# Editing a minibinder against the MyTH4 domain of human pleckstrin homology domain-containing family H member 1

Target: YSKDGLYASLTTLPSEALQTEALKLFKSCQLFINVPVEAASVDYHVSLAQTALQVCLVHPELQSEIYCQLMKQTSCRPPQKYSLMQCWQLLALCAPLFLPQHHFLWYVKQQLQRHADPRSETGQYATYCQRAVERTLRTGEREARPSRMEVVSIL

Starting binder: SARRERTLERLAEVKDNEDLVAFEALRAIPSLEKVPGDSEEVREYYERFKELLDRLDAADDEEEREEIRDELIELVEEALDAEEEARAAA

A model of the two together, with the target as the first chain:
């Protein structure tokens, strides 16, 4: 996903306040994905995830875009294995909170099914995401960002 | 071990979240695969896991659901104990 595409999307948003929040979202996601998770310092990633997800909960217009970006990253095979895992981790954090627009959700569910191999690490995240998507469909969008322990459980 | 204690601490904090409990039980498969010479235990673990998930999805009673979540946690404990025993023997 190119940085130029990000900047063009930001300039079409209706206010400077929303543009600032969208940039905060994308920077938090970029750092979350590209900095490897360290067992001794997971709270860096907890903070990044909570920041990104809080922006999405406050600004629902950004929810489909984060799903779109994450699905692209899981399909394009990031250059580092940890980056692929951390894309799945972030997707797994989104699924219990909110869902993309219905027509894109169909595509997301199809991709989750294709990856849902219980014996592989990415497949375990995909299987979790399937359960989380179905629960969020039944119970609706969640109001609060994940707790520290909820994030740690996914990491 | 520190890893075992951290995992069980996480489970205690999220034990009412069926999806996270199930996720932790599913993620325990690699710990069992580290135990030398027994792919049958991995298969039996996965079959027990699937049976528990089927029961969880079918349950209408919260007491029954709580019991099933407790069984999933026990399954994780068994996997962690098996991994720890294998490391001590190596």

Every structure and outcome here is a computational prediction, with no laboratory measurement behind it.

## P30G/S31G/K50Q

After P30G/S31G/K50Q, the binder is predicted to gain affinity over the starting design, our first reference. In binder helix 2, position 30 only grazes target Q124 before and after, while positions 31 and 50 make no lasting contact. Binder Y46 shifts from target P118 to R119. Removing a proline may relax the helix, but the edits are not tested separately. This design becomes the reference.

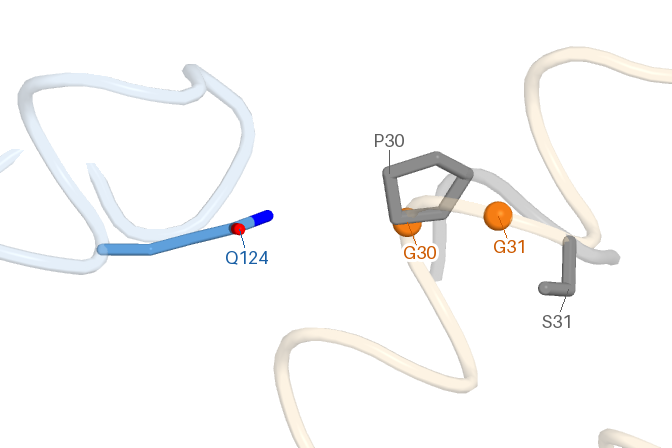
P30G/S31G beside target Q124, with old side chains gray, new ones orange and target residues blue. Only one of the repeated predictions is pictured each time, with dashes for its possible hydrogen bonds; the text goes by what most predictions agree on, which may be fewer bonds.

## R10I/E18I/L26I/Y46W

The predicted outcome for R10I/E18I/L26I/Y46W, compared with the reference, is a large loss in binding. Binder I10 and I26 add packing against target S153 and T127 respectively, and W46 rests on target P118 instead of R119. However, I18 cannot keep glutamate's salt bridges to target R131 and R135, and binder E33 loses its bridge to target R119. The lost charge pairs may outweigh the added packing.

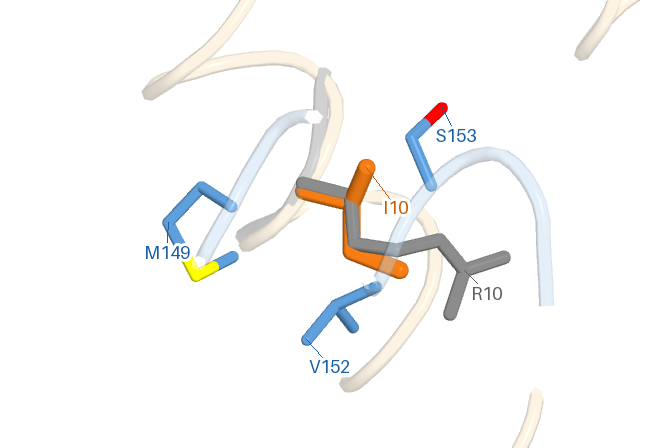
R10I with target M149, V152 and S153.

## G30P/E44R/Q50R

G30P/E44R/Q50R gives a worse predicted binder. None of the new side chains holds a contact with the target, so direct interactions do not explain this. Restoring proline may disturb helix 2, which fits the first design, though the two arginines in helix 3 could also matter.

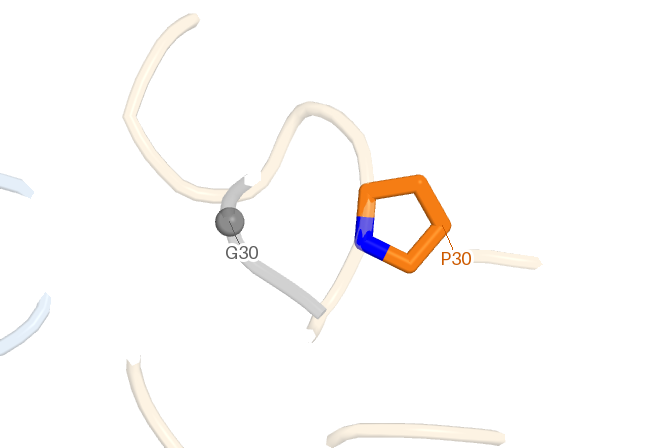
G30P, with the old binder overlaid on the new pose and no target residue near enough to draw.

## R10M/E18S/A22Q

There is reason to expect that R10M/E18S/A22Q makes binding much weaker. Binder M10 keeps the packing on target M149 and V152 and adds S153, while Q22 gains a hydrogen bond to target R131. Short, neutral S18 gives up the salt bridges to target R131 and R135, again suggesting that these arginines favor an acidic partner.

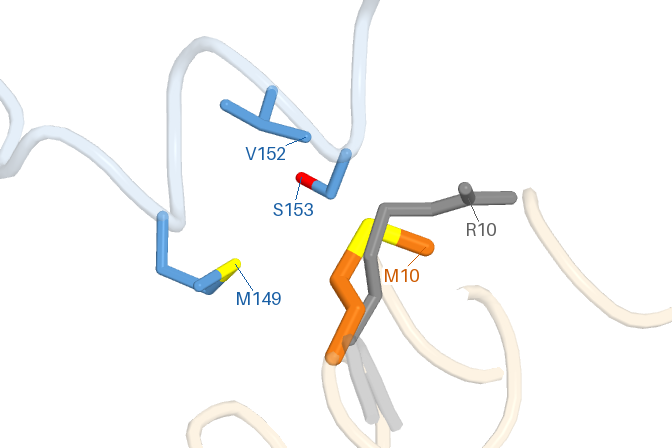
R10M with target M149, V152 and S153.

## G30H/E33Q/Y46Q

With G30H/E33Q/Y46Q, the modelled complex seems far more loosely bound. Binder H30 adds hydrogen bonds to target Q124 and the R119 backbone. Yet target R119 loses both its salt bridge from binder E33 and its packing against the Y46 ring. Those interactions are plausibly worth more than the new hydrogen bonds.

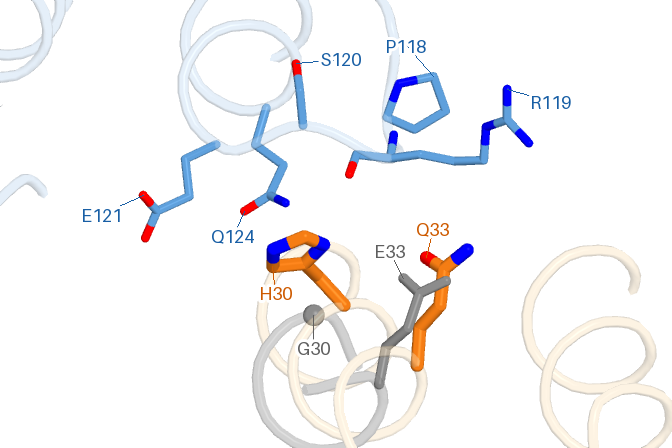
G30H/E33Q near target R119, S120 and Q124.

## D19I/F23K/L26Q

After D19I/F23K/L26Q, predicted affinity falls far below the reference. Binder I19 packs against target R131 and A132 but forfeits the salt bridges to R131 and R135. Binder K23 replaces an aromatic ring with a charged chain among target Y125, Y128 and I154, where shedding water is probably costly. New hydrogen bonds from binder Q26 to target Q124 and Y128 apparently cannot compensate.

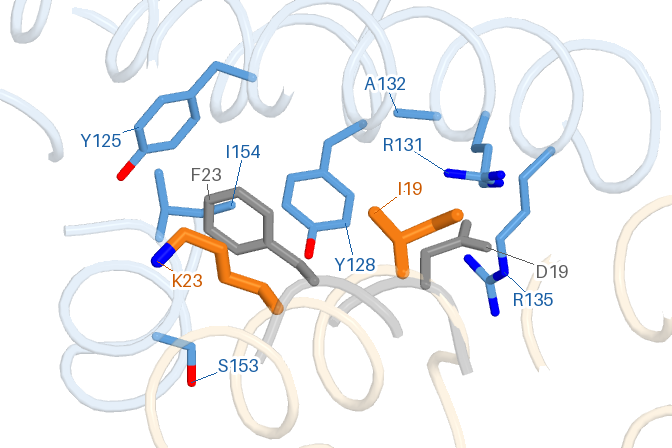
F23K/D19I among target Y125, Y128, R131, R135 and I154.

## N17S/L26Q/E41K

Against the reference, the computed outcome for N17S/L26Q/E41K is a loss in binding. Binder positions 17, in a loop, and 41, in helix 3, have little or no contact either way. Q26 stays against target Q124 but loses leucine's packing on target P118, hinting that a nonpolar side chain suits this spot.

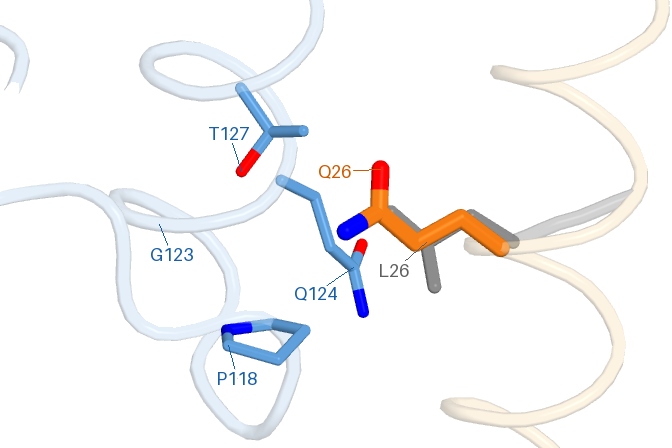
L26Q near target P118, Q124 and T127.

## L20K/Y46E/D57Q

L20K/Y46E/D57Q yields a much worse binder in the prediction. Binder K20 hydrogen-bonds to target S153 but brings a charge against Y128 and I154, where leucine lay. Q57 drops the salt bridge to target R131. Binder E46 forms a bridge to target R119, but binder E33 loses its own. Any of these could contribute.

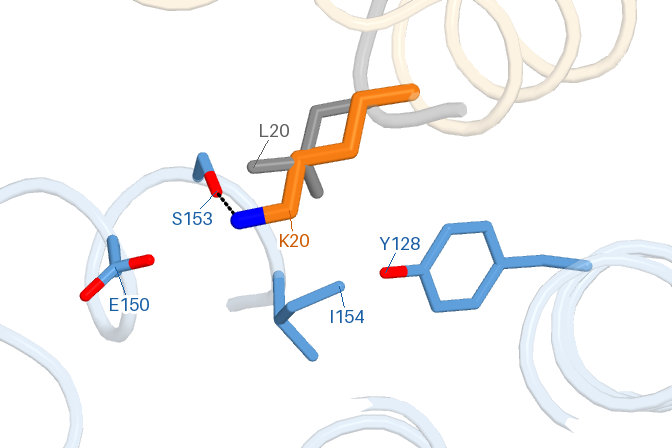
L20K with target Y128, E150, S153 and I154.

## E5D/E18I/L26I

E5D/E18I/L26I is expected to weaken binding. Binder position 5 makes no lasting contact, and I26 touches target P118 and Q124 as leucine does. That leaves the missing salt bridges from position 18 to target R131 and R135 as the likeliest cause, although isoleucine's branching may also suit helix 2 poorly.

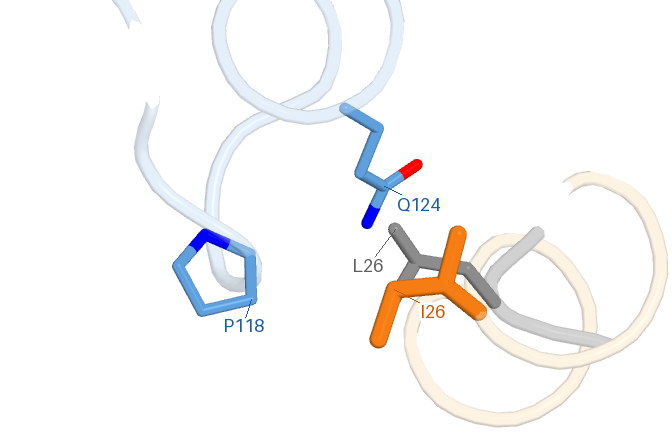
L26I beside target P118 and Q124.

## L20E/F23Y/L26I/Y46R

With L20E/F23Y/L26I/Y46R, the predicted complex looks much more loosely bound. The binder adopts a different pose, with Y23 against target L10, C68 and F104, and both I26 and R46 against target W106. Charging the nonpolar position 20 and placing an arginine by target R119 may disfavor the original site, but the move obscures individual effects.

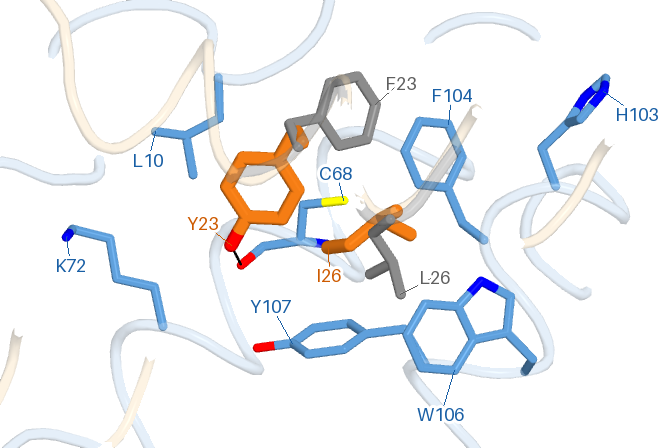
F23Y/L26I near target L10, C68, F104, W106 and Y107, with the old binder overlaid on the new pose.

## R10I/D19E/L26M/L53I

After R10I/D19E/L26M/L53I, the binder shows a slight gain in predicted affinity. I10 adds target S153 to its contacts. The longer E19 stays acidic, bridging to target R135 and packing along Y128, R131 and R135. Flexible M26 adds packing on target T127 and a backbone hydrogen bond to Q124, while binder I53 settles against target R131, which leucine only brushes.

Broader packing with the acids retained may explain the gain. Binder E18 loses its bridge to target R131, so that particular pair seems dispensable. This design becomes the reference.

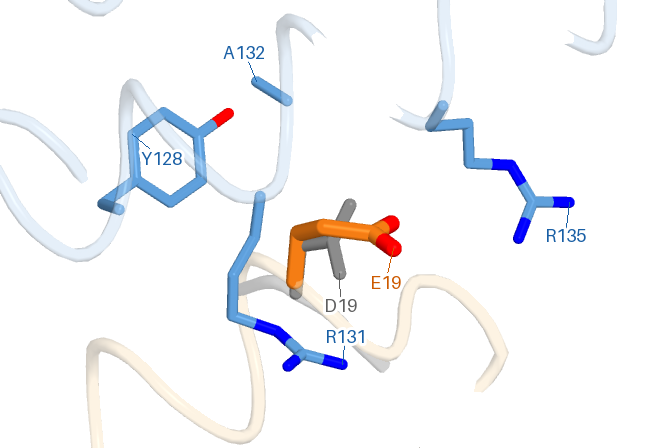
D19E with target Y128, R131, A132 and R135.

## E24I/R43D/Y46F

The predicted outcome for E24I/R43D/Y46F is a slight gain in binding over the reference. In binder helix 3, D43 forms a salt bridge to target R119 where arginine had no stable contact, and F46 preserves the ring packing on that same residue. Binder I24 gives up a hydrogen bond to target S153. The new charge pair is a plausible contributor, though it is not isolated. These edits carry forward into the new reference.

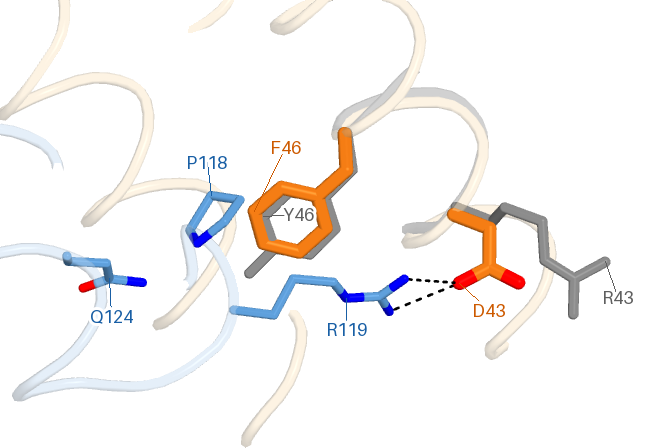
Y46F/R43D near target P118, R119 and Q124.

## E33D/D43R/F46W

E33D/D43R/F46W brings essentially no change in predicted binding. The shorter D33 and the positive R43 both lose salt bridges to target R119, while the larger W46 covers target P118 as well as R119. The extra packing may offset the losses, or these bridges may contribute little. The reference stays.

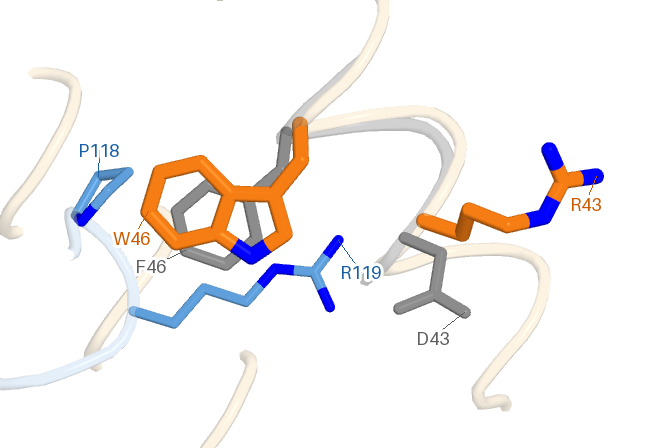
F46W/D43R beside target P118 and R119.

## E19D/D43R/F46W

E19D/D43R/F46W is expected to make binding neither stronger nor weaker. Binder D19 keeps the salt bridges to target R131 and R135, suggesting that either acid serves. As before, R43 loses the bridge to target R119 while W46 adds packing on target P118. The reference is unchanged.

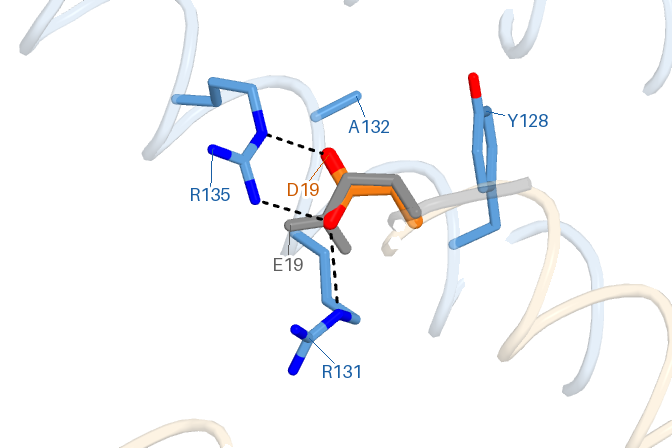
E19D with target Y128, R131, A132 and R135.

## The resulting binder

The best design overall combines P30G/S31G/K50Q, R10I/D19E/L26M/L53I and E24I/R43D/Y46F. It is predicted to bind far better than the start, with a confidently modelled interface.

Final binder: SARRERTLEILAEVKDNEELVAFIAMRAIGGLEKVPGDSEEVDEYFERFQELIDRLDAADDEEEREEIRDELIELVEEALDAEEEARAAA

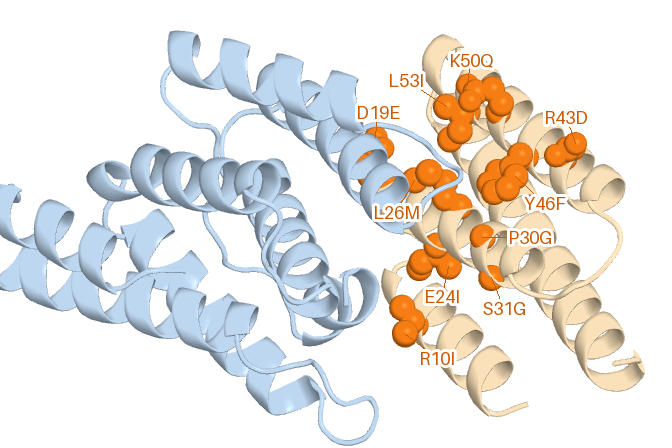
The whole final complex, with the target pale blue, the binder pale orange and side chains that differ from the start as orange spheres.

## What this target wants from a binder

Because edits always come in groups, each preference is an inference. The predictions favor a nonpolar face on binder helix 2, with L20 and F23 against target Y128 and I154, and methionine or leucine at 26 against target P118 and Q124. Glycine is favored over proline at binder position 30.

Around that core, they favor acids at binder positions 18, 19 and 57, facing target R131 and R135. Target R119 appears to suit an aromatic ring at binder position 46. Binder E33 and D43 also pair with it, though their bridges seem expendable when position 46 is tryptophan.

The predictions argue against charges at binder positions 20 and 23, glutamine or isoleucine at 26, nonaromatic residues at 46, and neutralizing 18, 19 or 57, even when new contacts appear in exchange.